The target is the tail terminator from Streptosporangiaceae, possibly a single domain of it.

Target sequence: MVDVEALVATWIEANVDNIRGMSETPANLDALVPVAKVRRVGGPYDGFKADRATVDIDVFDSTRDGAIAAALHVQWALHHRFDRSKVGDAVVCRVETLTSPRPLPYDNTGLRRFGATYRITVHSA

Starting minibinder: NEFLDNFAEDIKGKSIKEIVKIFRKYMKRLEKFLEDAYKRFEEAEKNGKKSKKENDEAMKRYEEKYQKMWDQLFKAAEKQFSKAMEKEEQ

In silico complex, binder last:
């Protein structure tokens, strides 16, 4: 079974310029922005080869413009580079935007947070 | 929708940096739209012109409209962002 959360976070880190991909926010997040945090929040596994993961992707930056730019870049990359790609032993069959990035509150007021939700269908090669 | 058409025209042919700035301006306009609605409904309830139930239902409709316009705004920005990214790769 493919760890879609780690797959997406690692892929963003490797393939989206100037944006760190991760699954958990560290204590020094403000030193690491722009950051894309990836968390699986659901989605059925069909019991065969396909996983239809629902993932939240939150982007963080120190400015609102930076967070907007990061959100646009991540969404573009997911649809135009990640979708229909092969990553290691995983085939990314489909990327769907379920909820577009929107501003969300965050406890650290020096950071701007935009959250989105995607459906990512992955097939084991 | 004239709001979304104006946004699409404003970002046409712009650099990624300019698209982000224009998007921020339209985000502020949407946020103000909802904020102004809250103020009007709060005043109507305070003056007895509308019940709390009537205001809650109206606010829900305004919130739904705000979210729908937000999604459409972001999709328009992403589309133009995509064109800008293609130019940089050529």
């Amino acid at each position: 079974m493919v760890d879609v959360e780690a797959l997406v976070a690692t892929w963003i880190e490797a393939n989206v310029d100037n944006i760190r991909g991760m699954s958990e926010t560290p204590a020094n997040l403000d030193a690491l922005v722009p950051v894309a945090k990836v968390r699986r929040v659901g989605g059925p596994y069909d019991g065969f080869k396909a996983d239809r993961a629902t993932v939240d992707i939150d982007v963080f930056d120190s400015t609102r413009d930076g967070a907007i730019a990061a959100a646009l870049h991540v969404q573009w990359a997911l649809h135009h580079r990640f979708d229909r790609s092969k990553v290691g032993d995983a085939v990314v069959c489909r990327v769907e935007t379920l909820t577009s990035p929107r501003p969300l509150p965050y406890d650290n007021t020096g950071l701007r947070r935009f959250g989105a939700t995607y459906r990512i269908t992955v097939h084991s090669a | 929708n004239e709001f979304l058409d104006n946004f699409a025209e404003d970002i046409k042919g712009k650099s990624i940096k300019e698209i982000v700035k224009i998007f921020r301006k339209y985000m502020k306009r949407l946020e103000k739209f909802l904020e102004d609605a809250y103020k009007r409904f709060e005043e109507a309830e305070k003056n007895g012109k509308k019940s709390k139930k009537e205001n809650d239902e109206a606010m829900k409709r305004y919130e739904e409209k705000y979210q729908k316009m937000w999604d459409q705004l972001f999709k328009a920005a992403e589309k133009q962002f995509s064109k800008a990214m293609e130019k940089e790769e050529q």

All structures and binding effects here come from computation, not measurement.

Problem: Up, down or flat: predicted binding after the binder edit S82L?

Solution: Down. On the binder's third helix, S82 hydrogen-bonds to the target's W76 and H80. Leucine's side chain cannot do so and may be too bulky here; the variant has no reliable pose. The starting design remains the incumbent.

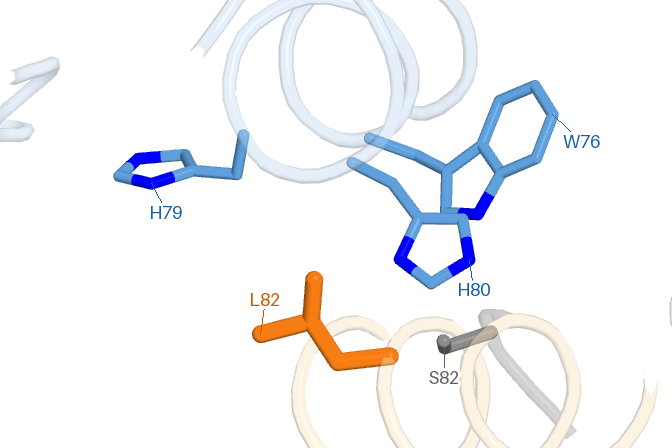
S82L near the target's W76, H79 and H80, with the old side chain gray, the new one orange and target residues blue. Dashes in these pictures mark polar contacts in a single prediction; only those that persist from model to model count as bonds in the text.

Problem: Suppose E78F were present. Would the design be predicted to bind more poorly?

Solution: No, far better. On the third helix, E78 lies against the target's Q75, whereas phenylalanine also reaches L72 and W76. Covering this largely nonpolar patch, or simply removing a charge from it, could explain the gain. Binder S82 loses its bond to target H80, while binder D71 gains one to target S100. E78F is carried forward.

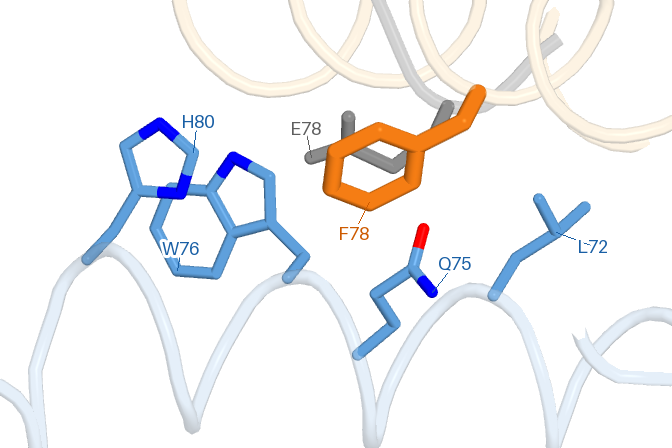
E78F with the target's L72, Q75, W76 and H80.

Problem: Is the modelled interaction likely to be reinforced by K28D+E31D+A77S+E89Y?

Solution: No, likely undermined. On the second helix, D28 adds a salt bridge to the target's R64 and D31 keeps one. Binder position 77 still only grazes target L72. Y89, however, gives up glutamate's contact with target W76 and salt bridge to R81. That may outweigh the new charge pair, though no edit is isolated. The incumbent stays.

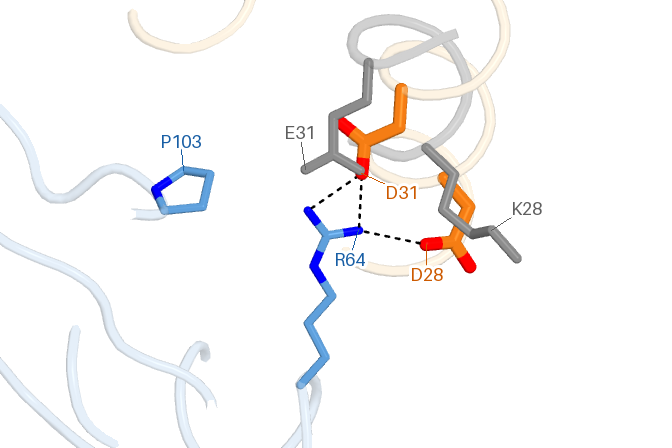
E31D and K28D with the target's R64 and P103.

Problem: Would the F74L variant be a stronger or a weaker candidate in the predictions?

Solution: Far weaker, it seems. The binder's F74 sits between the target's helical A71 and L72 and its loop residues S100 and P101. With leucine, no dependable pose emerges, suggesting that this site needs a broad ring as well as hydrophobicity. F74 is retained.

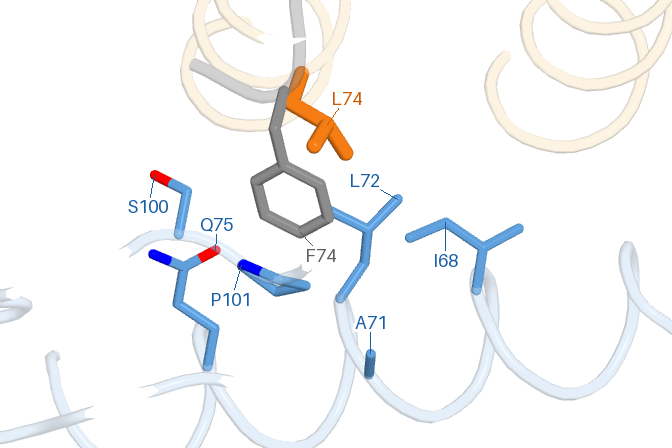
F74L among the target's I68, A71, L72, Q75, S100 and P101.

Problem: Does V20I+M27L+A77W+F81L send predicted binding up, down or nowhere?

Solution: Far down. In the incumbent, V20 and M27 flank the target's I68, A77 skims L72, and F81 covers L72, H73 and W76. The variant cannot be placed with confidence. Crowding by W77 or loss of the ring at 81 might be responsible, but this round cannot separate the edits. None is kept.

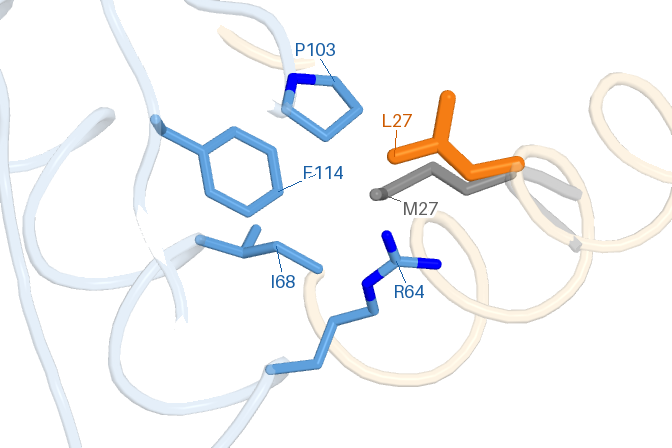
M27L, with the variant laid onto the earlier design's pose, near the target's R64, I68, P103 and F114.

Problem: Suppose the binder carried V20T+R24Q+F74G+E89P. Would its predicted binding be poorer?

Solution: Yes, far poorer. T20 loses contact with the target's D65, Q24 trades a salt bridge to D65 for a backbone hydrogen bond, and P89 lets go of target W76 and R81. G74, having no side chain, merely brushes target S100. Given the F74L result, that vacancy is the leading suspect. The incumbent holds.

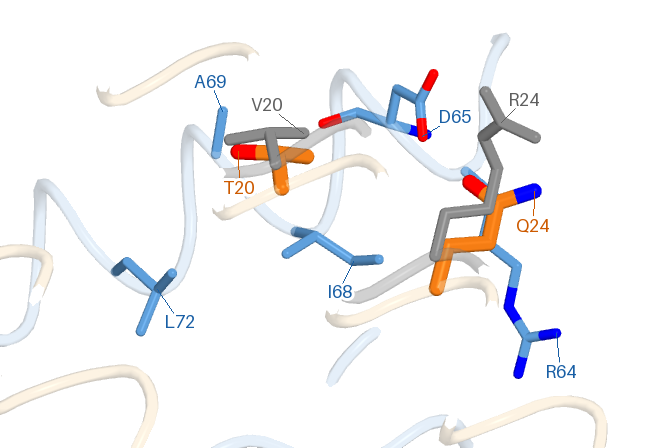
V20T and R24Q with the target's R64, D65, I68, A69 and L72.

Problem: Is M27S+K75N+E89D likely to reinforce the modelled interaction?

Solution: Yes, likely reinforced. S27 exchanges methionine's packing against the target's R64, I68 and F114 for a hydrogen bond to R64. N75 bonds to target S100, which lysine hardly reached, as binder D71 loses its bond there. D89 keeps the salt bridge to target R81. Short polar side chains may suit these polar partners, although the credit cannot be divided. This variant becomes the incumbent.

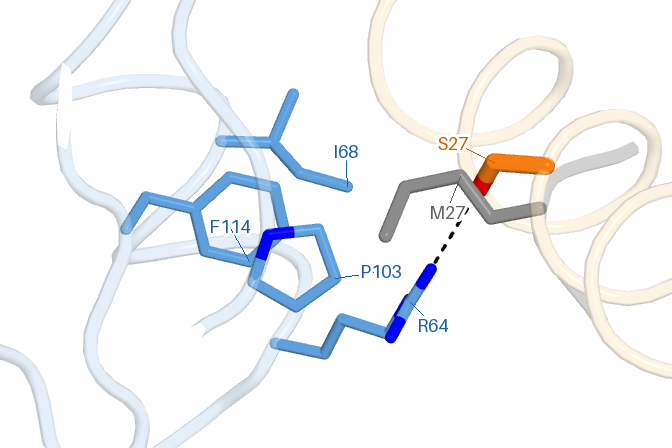
M27S with the target's R64, I68, P103 and F114.

Problem: Would V20I make a stronger or a weaker candidate, as computed?

Solution: Neither; it seems equivalent. Isoleucine rests on the same target residues as valine, D65, I68 and A69, so its extra carbon apparently adds little. V20 stays.

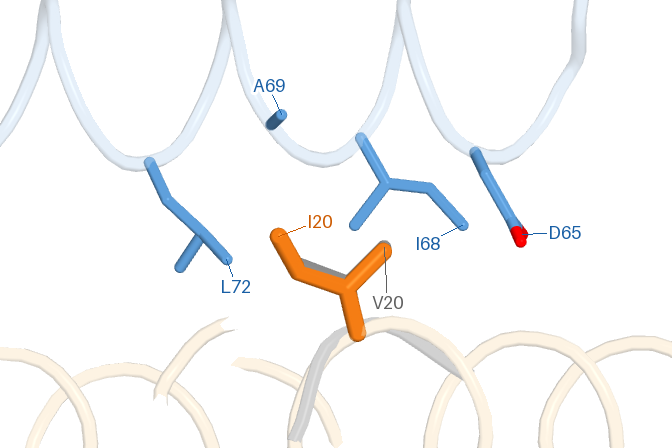
V20I with the target's D65, I68, A69 and L72.

Problem: Up, down or flat: expected binding after S27A+K28R+F78L?

Solution: Down. A27 cannot hydrogen-bond to the target's R64, and R28 loses lysine's contact with that like-charged residue. L78 retains phenylalanine's partners, target L72, Q75 and W76, while binder N75 loses its bond to target S100. The missing hydrogen bonds are a plausible cause, though unproven. The incumbent is unchanged.

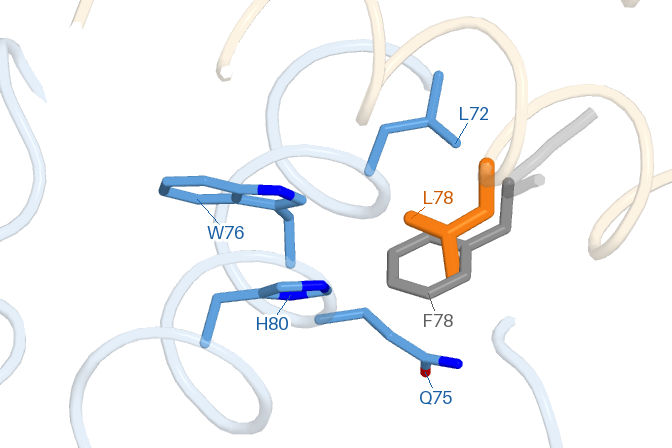
F78L with the target's L72, Q75, W76 and H80.

Problem: Suppose R24Q+W70I+F81T were introduced. Would the model make this a poorer binder?

Solution: Yes, a far poorer one. The binder's W70 hydrogen-bonds to the backbone of target P101 and lies against R102, P103 and F114; isoleucine keeps only R102. T81 scarcely reaches target L72 and leaves H73 and W76. Q24 again forfeits the salt bridge to target D65. Removing two aromatic rings probably does most of the harm. The edits are dropped.

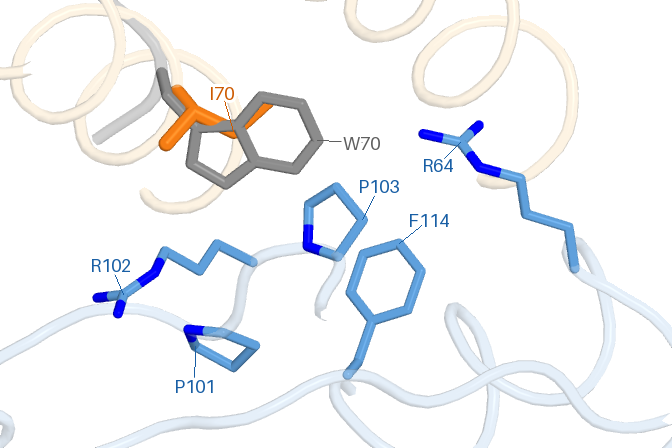
W70I with the target's R64, P101, R102, P103 and F114.

Problem: Is the predicted interaction likely to be reinforced by D71A+F74W+M85Y+D89L?

Solution: Yes, it likely is. W74 keeps phenylalanine's contacts, adds the target's I68, A71 and F114, and hydrogen-bonds to Q75. Binder position 71 still just grazes target S100, and Y85 covers target H73 and W76 as methionine did. L89 swaps the salt bridge to target R81 for packing on W76, which binder E86 now also engages. Better filling by W74 is an appealing explanation, but it is not tested alone. All four edits enter the incumbent.

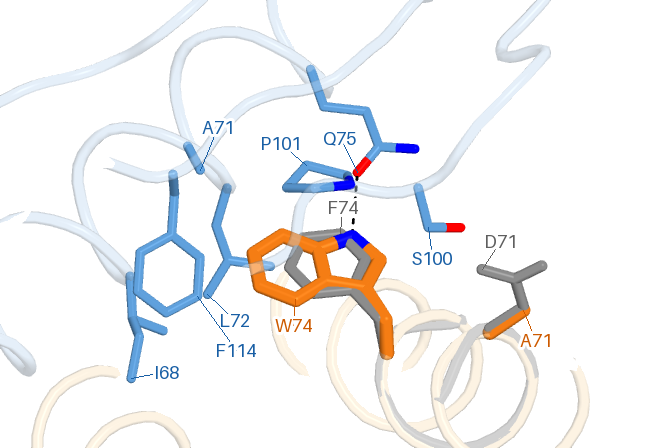
F74W and D71A with the target's I68, A71, L72, Q75, S100, P101 and F114.

Problem: Would the R24A variant be predicted a stronger or a weaker candidate?

Solution: Neither, it seems. Alanine loses arginine's packing against the target's R64 and D65 and the salt bridge to D65, showing only a backbone hydrogen bond to R64. That charge pair appears dispensable here. The incumbent keeps R24.

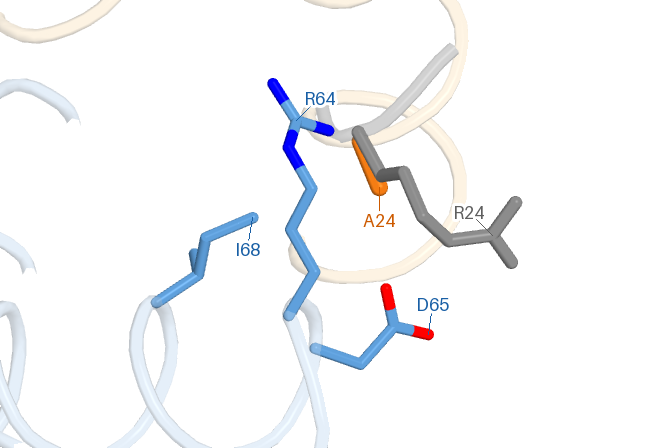
R24A with the target's R64, D65 and I68.

Problem: Where does computed binding go after F78Y+Y85K+E86W+L89I: up, down or flat?

Solution: Flat. Y78 and I89 keep their predecessors' contacts, and K85 loses the target's H73. W86 exchanges a hydrogen bond to target W76 for added packing on H80. All four still touch W76, which may accept varied neighbours, or gains and losses may cancel. Nothing is carried forward.

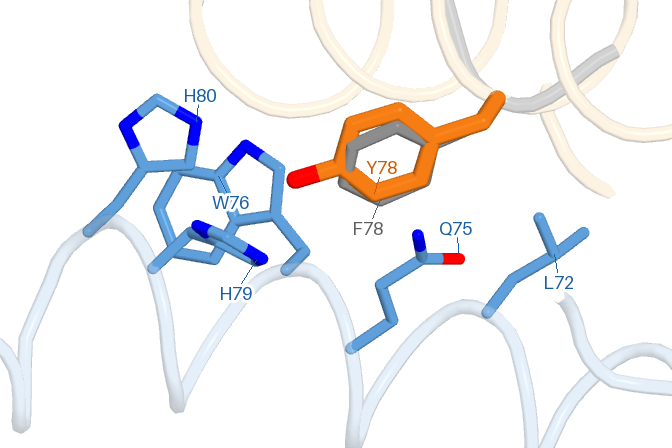
F78Y with the target's L72, Q75, W76, H79 and H80.

Problem: Suppose F81W were present. Would poorer binding be expected?

Solution: No, about as good as before. Tryptophan covers the target's L72, H73 and W76 just as phenylalanine does, so either ring seems sufficient. F81 remains.

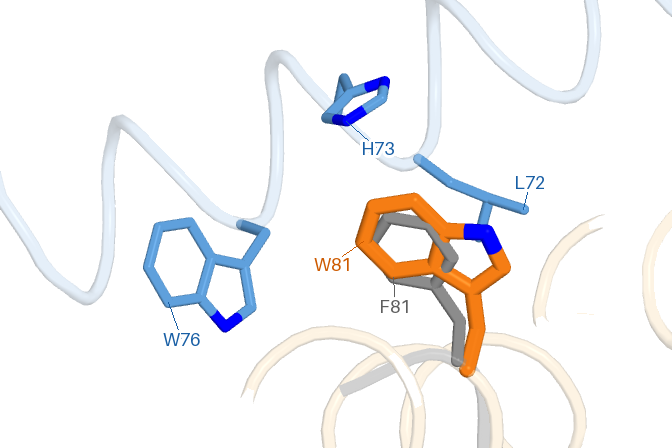
F81W with the target's L72, H73 and W76.

Problem: Is F78N likely to reinforce the computed interaction?

Solution: No, it likely leaves it as is. Asparagine makes only glancing contact with the target's L72 and Q75 and leaves W76, and binder N75 loses its bond to target S100. The contacts do not explain this tolerance. Perhaps E78F helped mainly by removing a charge, or the later edits make the ring less necessary. The incumbent keeps F78.

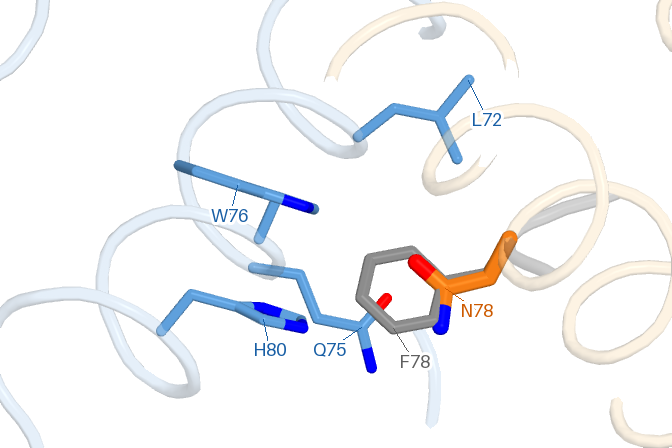
F78N with the target's L72, Q75, W76 and H80.

Problem: Would K21L+F78Y+S82A give a stronger or a weaker candidate, by prediction?

Solution: Neither; it looks equivalent. Before and after, binder position 21 hardly meets the target's D65, and position 82 hardly meets W76. Y78 preserves phenylalanine's contacts, so little changes at the interface. The incumbent stands.

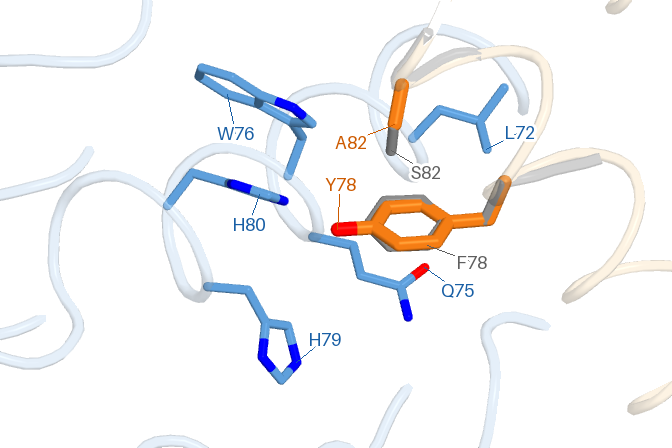
F78Y and S82A with the target's L72, Q75, W76, H79 and H80.

The best design overall comes from the D71A+F74W+M85Y+D89L round and is predicted to bind far better than the start, with a confidently modelled interface. Relative to the start, it carries M27S+D71A+F74W+K75N+E78F+M85Y+E89L.

Final sequence: NEFLDNFAEDIKGKSIKEIVKIFRKYSKRLEKFLEDAYKRFEEAEKNGKKSKKENDEAMKRYEEKYQKMWAQLWNAAFKQFSKAYEKELQ

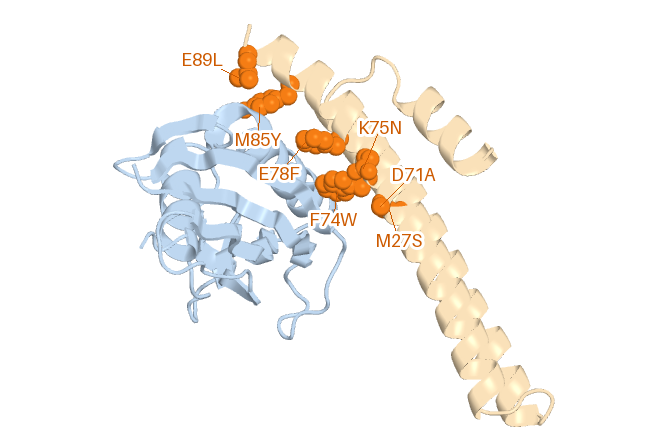
The final complex, with the target pale blue, the binder pale orange and side chains that differ from the start as orange spheres.

For this target, the predictions favor aromatic side chains along the binder's third helix. The clearest need is a large ring at 74, between the target's L72 and its S100 and P101 loop. They also support tryptophan at 70 against that loop, and phenylalanine or tryptophan at 81 over target L72, H73 and W76, though both positions were only shrunk alongside other edits. Position 78 does well uncharged, and need not be aromatic in the final design.

On less direct evidence, they favor small hydrogen-bonding residues at 27 and 75, facing target R64 and S100, and packing on target W76 from 85 and 89. Valine or isoleucine serves at 20, and the best design needs no salt bridge from 24 or 89. The predictions argue against glutamate at 78, leucine at 82, a smaller side chain at 74, and removing the rings at 70 and 81 together.